Target, a lipoprotein: MKGKILLLLLLMAGCVNATPPSKLNTCAAWMETYQQFHPDDKDTSILLSDFEGELKRLDLFSVDQIENALDLPMMLTAADNSPQTKKDLMYCRGIAQDFVGVSK

Starting nanobody binder, numbered sequentially along its chain: EVQLVESGGGLVQPGGSLTLSCAASGSISRIFKMAWYRQAPGKKRELVAEITINGDTNYMDSVKGRFTISRDNAKNSVYLQMNSLRAEDTAVYYCAAAKVYRSRGGYDHWGQGTLVTVSS

Structure prediction before any mutation:
């Protein structure tokens, strides 16, 4: 009984995996673009650093990969202040919860 | 690798007009901002005009009102409409581009340049 519970807990711990590199690169690019047009938003500066830090921890940090990760519509949304801008920010904030502490 | 391809340079009379074009191509097509620089003989390269992805523009004082920068985001292309050209506008004009990455200032991709000669 206890051995099966321990094995299940180990399997559940193994299900907490690293965020896919494509999502890390996309959000790093998006946050960098957003920060250029919203320099007073200090919380997103921290969030960008979180994505860059995770890429570096995984030995996957690449300027070319980050710069190629975002399509033009998402870049324009990051430069804006629309409802879609807020949705994209929330998406990347949610992605960050997979590898760092929540809510700042 | 990003490649910048300029076109539209040439010889033009004072008071004339010319349009420069620049397109980014290669392994990346997502350019955050683009600019035109120029370098006259014996002078340092200087920023002429720049445009960001959202359409914000900046111009050097001596060209304000005469030159217009514009951008086609779908093609990652920038244009410089030059009107009321003067002899002092004679220079090699360079297209420049910056990709998104916070640790980089300025422009990190450059064309080979196109010559504009304003002469009678």

All structures and outcomes below are computed predictions, not laboratory measurements.

## Step 1: R30V

The first change replaced binder R30, in CDR1, with valine. The starting design could not be placed reliably on the target, so the arginine's contacts were unknown. The change was predicted to be helpful, and this variant became the baseline. V30 rested against target D71, L72 and M75, suggesting that this largely nonpolar patch suits a compact hydrophobic side chain better than a long, charged one.

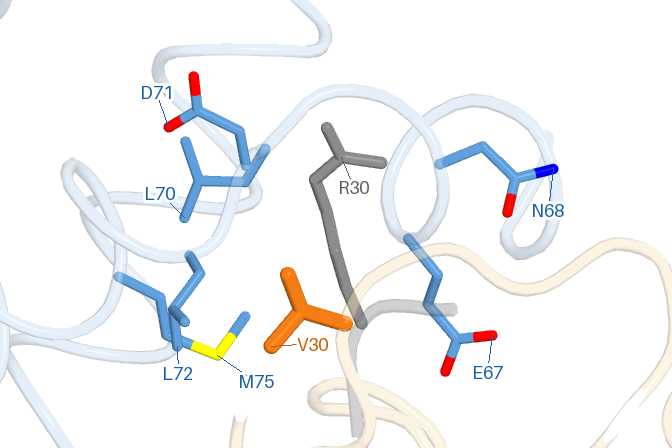
R30V near target D71, L72 and M75, with the old side chain gray, the new one orange and target residues blue. The close-ups each come from a single predicted structure, whose polar contacts are dashed; the text counts only contacts that most of the models share.

## Step 2: T52Y

In CDR2, binder T52 only grazed target F37. Tyrosine was predicted to strengthen binding and was kept. Y52 lay against F37, while binder F32 gained contact with target T33 and binder N54 with target A79. More nonpolar surface beside the phenylalanine ring probably helped.

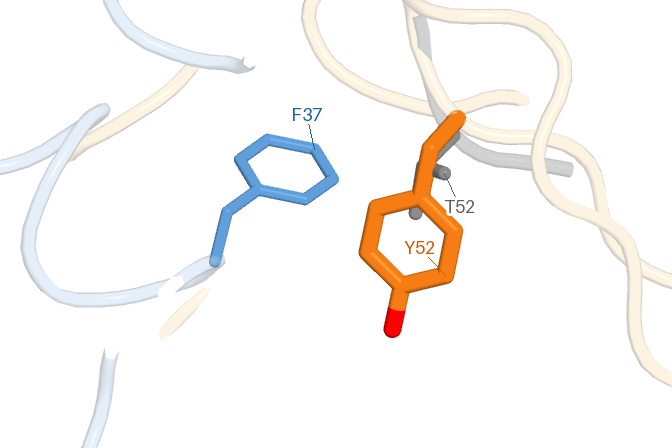
T52Y beside target F37.

## Step 3: R104H

Binder R104, in CDR3, formed a salt bridge with target E32. Changing it to histidine was predicted to be harmful, so the baseline stood. H104 hydrogen-bonded to E32 and touched target Q36, but a shorter, mostly neutral side chain probably could not make up for the lost charge pair.

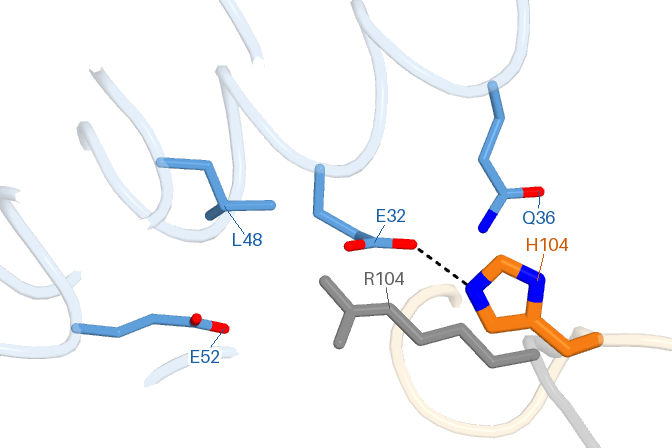
R104H with target E32, Q36, L48 and E52.

## Step 4: S29G

S29, in the binder's CDR1, touched and hydrogen-bonded to target N68. Glycine here was predicted to strengthen binding and entered the baseline. G29 made little contact with N68 in this model, but binder K99 gained a hydrogen bond to it. Removing the side chain may have let the neighboring loops settle around the asparagine.

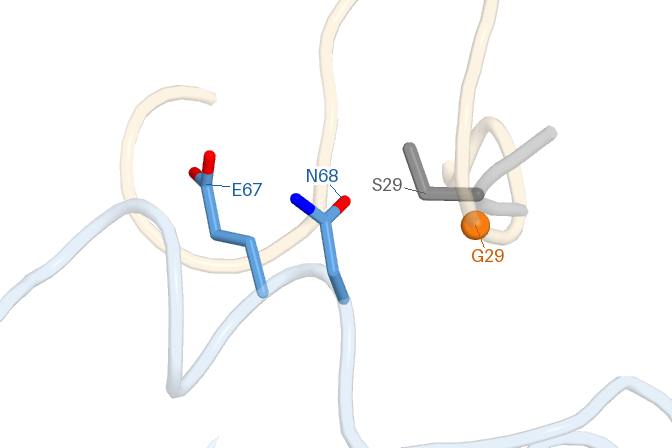
S29G near target E67 and N68.

## Step 5: I53V

Binder I53, in CDR2, contacted target L72 and M75. Shortening it to valine was predicted to be helpful, and the change was carried forward. V53 retained only M75, while binder Y101 picked up target E52. These contacts do not clearly explain the gain.

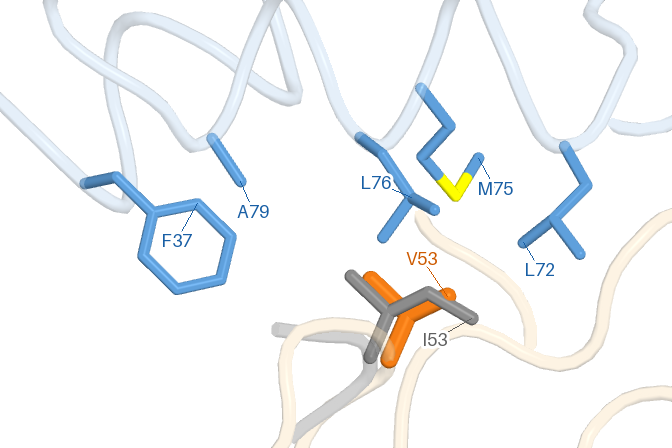
I53V among target F37, L72, M75, L76 and A79.

## Step 6: V100I

In CDR3, binder V100 sat against target E32, T33 and M75, with a backbone hydrogen bond to target Q36. Isoleucine was predicted to be harmless but no improvement, so valine stayed. I100 touched E32, T33 and M75 and also reached target E67, though without the Q36 bond. The site appeared to tolerate an extra carbon without rewarding it.

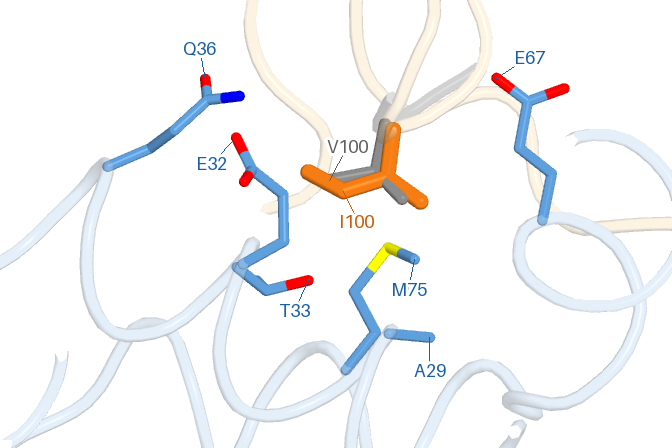
V100I among target E32, T33, Q36, E67 and M75.

## Step 7: N54M

Binder N54, in CDR2, lay against target F37 and A79. Methionine was predicted to weaken binding greatly and was dropped. M54 kept A79 but traded F37 for target L76 and D80. The longer side chain may not have fitted beside F37, ending up with nonpolar atoms near an acidic residue.

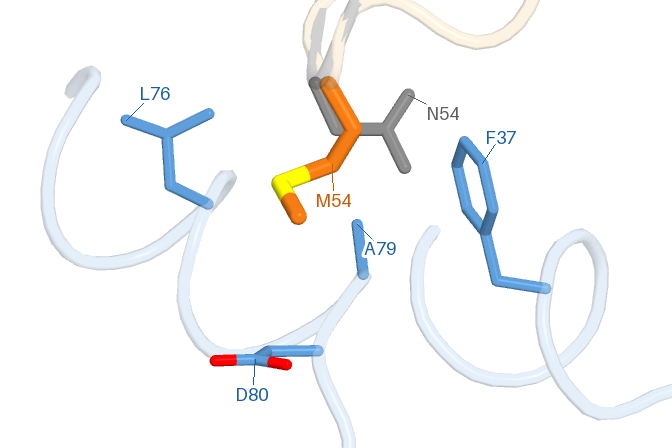
N54M with target F37, L76, A79 and D80.

## Step 8: V100N

This step put asparagine in place of binder V100, which touched target E32, T33 and M75 and bonded to Q36. The change was predicted to be very harmful, and valine remained. N100 hydrogen-bonded to target T33 and the backbones of A29 and T33, but left M75 and Q36. Binder I28 and G29 also lost their hold on target N68, and binder Y101 its backbone bond to target E67. Since valine and isoleucine both served, this position probably needs a hydrophobic side chain more than new hydrogen bonds.

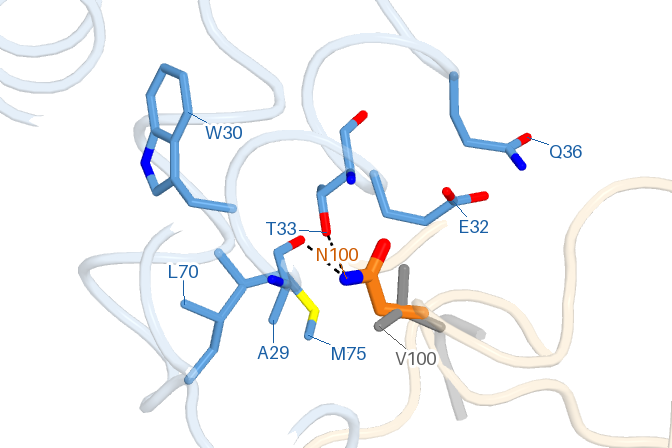
V100N among target A29, E32, T33, Q36 and M75.

## Step 9: Y101I

Binder Y101, in CDR3, spanned target E32, E52, V63, I66 and E67, hydrogen-bonding to E52 and, through its backbone, to E67. With isoleucine, binding was predicted to strengthen, giving a new baseline. I101 gave up E52 and preserved the rest. An aliphatic side chain may fit beside V63 and I66 more easily than a broad, rigid ring.

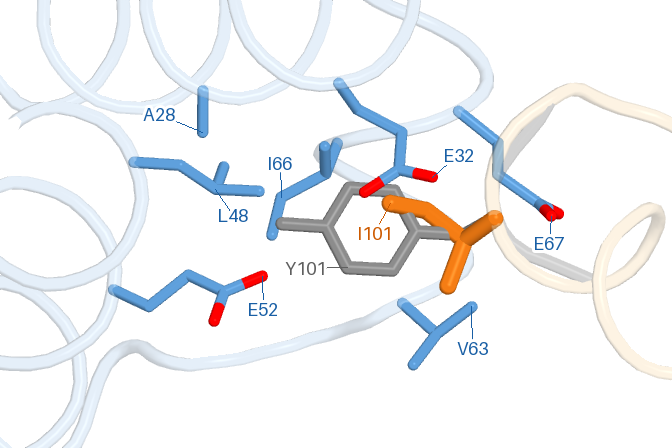
Y101I among target E32, E52, V63, I66 and E67.

## Step 10: R104N

Binder R104 now touched target Q36 as well as pairing with target E32. Asparagine was predicted to weaken binding sharply, so arginine was retained. N104 found no lasting partner, and backbone bonds from binder G29 to target N68 and binder I101 to target E67 disappeared. New contacts by binder F32 and V53 did not compensate. Together with histidine, this suggests that the position needs reach and positive charge.

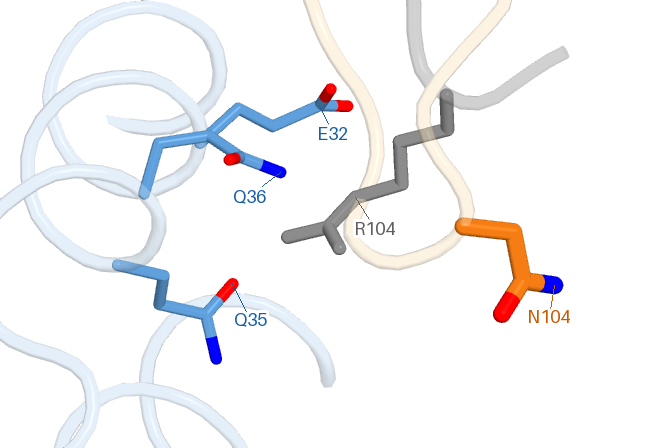
R104N near target E32, Q35 and Q36.

## Step 11: K99S

In CDR3, binder K99 ran along target E67 and hydrogen-bonded to target N68. Serine was predicted to be very harmful and was not kept. S99 touched and hydrogen-bonded to E67, but the N68 bond vanished, as did binder I28's contact with N68. The lysine may help hold N68 where CDR1 can meet it.

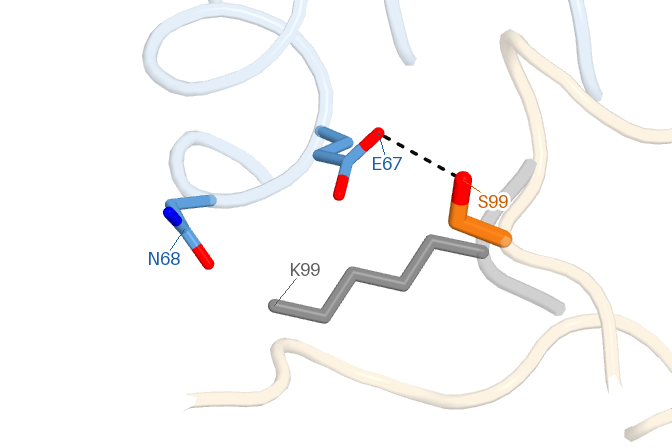
K99S beside target E67 and N68.

## Step 12: K99R

The same binder lysine, with its contacts to target E67 and N68, was next changed to arginine, preserving the charge. This was predicted to weaken binding, leaving the baseline unchanged. R99 formed salt bridges with target D64 and E67, yet binder positions 28, 29 and 99 all lost N68. The arrangement around N68 apparently mattered more than the added charge pairs.

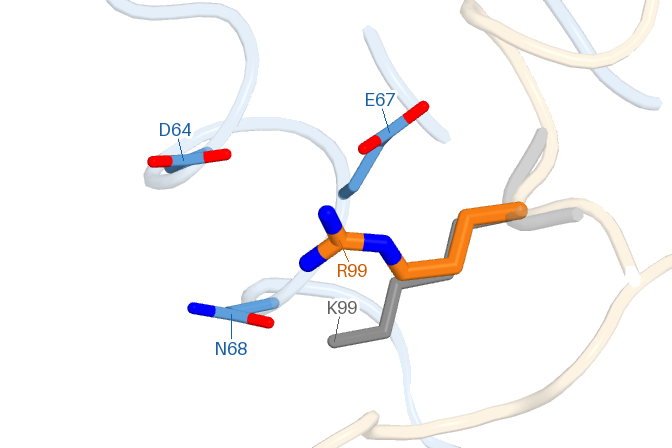
K99R with target D64, E67 and N68.

## Step 13: I101R

Binder I101 contacted target E32, V63, I66 and E67. Arginine was predicted to be harmless, with no clear benefit, and isoleucine stayed. R101 lost I66, kept the backbone bond to E67 and formed a salt bridge with target E52. Its flexible stem may have supplied some of isoleucine's nonpolar contact, with the salt bridge offsetting the remainder.

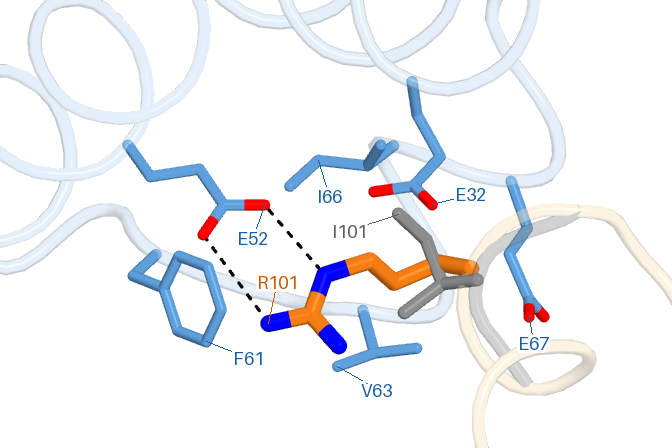
I101R among target E32, E52, V63, I66 and E67.

## Step 14: V30K

Binder V30, nestled against target D71, L72 and M75, was changed to lysine. Binding was predicted to weaken greatly, so valine was kept. K30 left that patch to touch target E67 and hydrogen-bond to the backbone of target L70. Binder I28 and G29 lost target N68, and binder framework residue N73 lost target L72. Like the original arginine, lysine seemed too long and polar for this site.

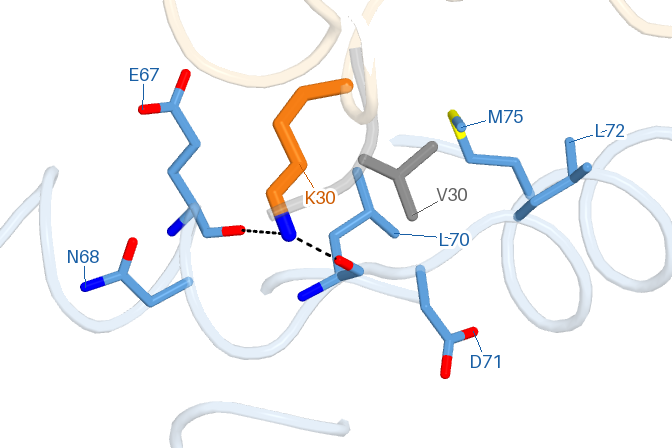
V30K near target E67, L70, D71, L72 and M75.

## Step 15: K99H

Histidine replaced binder K99, which touched target E67 and bonded to target N68. The change was predicted to be very harmful and was discarded. H99 still met E67, but binder positions 28, 29 and 99 lost N68, and binder V100's backbone bond moved from target Q36 to E67. Every replacement for K99 broke its N68 bond; arginine may have cost least because it remained long and positive.

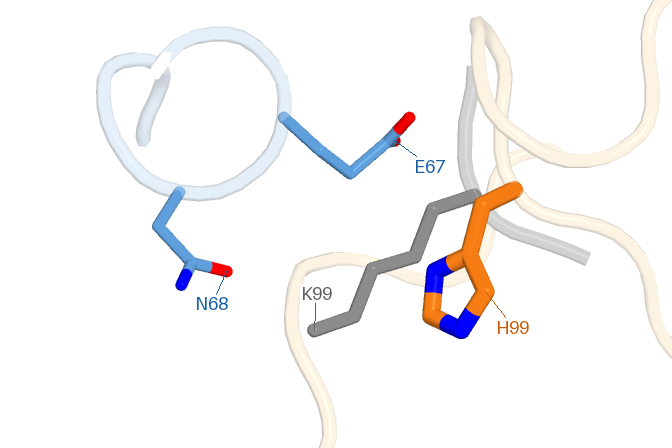
K99H beside target E67 and N68.

## Step 16: Y52I

Binder Y52 leaned on target F37. Isoleucine was predicted to leave binding about the same, and the baseline kept tyrosine. I52 also met F37, so enough nonpolar bulk, aromatic or not, probably explains the advantage over threonine.

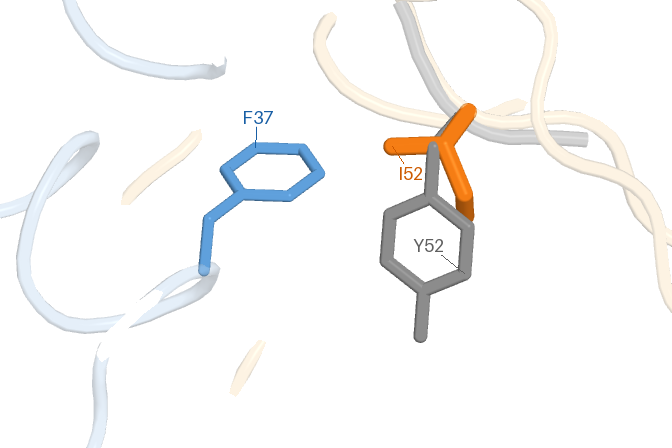
Y52I beside target F37.

## The resulting design

The best design carried S29G+R30V+T52Y+I53V+Y101I. It had a confidently modelled interface and was predicted to bind far better than the start.

Its sequence: EVQLVESGGGLVQPGGSLTLSCAASGSIGVIFKMAWYRQAPGKKRELVAEIYVNGDTNYMDSVKGRFTISRDNAKNSVYLQMNSLRAEDTAVYYCAAAKVIRSRGGYDHWGQGTLVTVSS

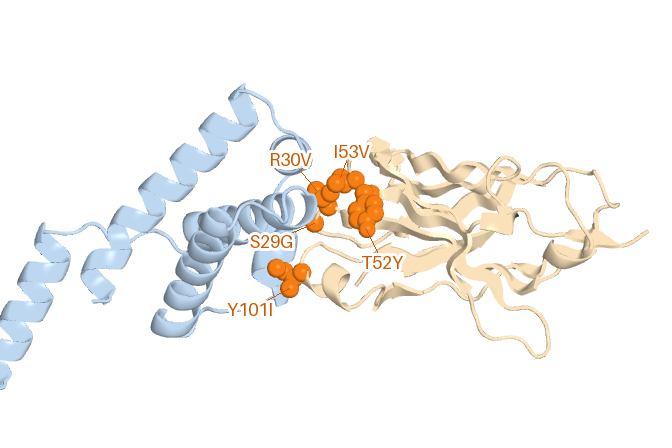
The whole final complex, with the target pale blue, the binder pale orange and side chains that differ from the start as orange spheres.

In the binder's CDR1, the predictions favor a compact hydrophobic residue at 30, against target L72 and M75, and glycine at 29, whose backbone bonded to target N68 in the final model. In CDR2, they favor tyrosine or isoleucine at 52 against target F37, valine at 53 against target M75, and asparagine over methionine at 54.

In CDR3, they favor lysine at 99 for target N68, valine or isoleucine at 100 for target T33 and M75, isoleucine or arginine at 101 beside target V63, and arginine at 104 for target E32. Binder R102 formed salt bridges with target D64 and E67, and binder F32 and S103 met target Q36, but these positions were never varied.

The predictions argue against long, positive side chains at binder position 30, a polar one at 100, and replacing K99 or R104. New hydrogen bonds or salt bridges were poor trades when the contacts around target N68 were lost with them.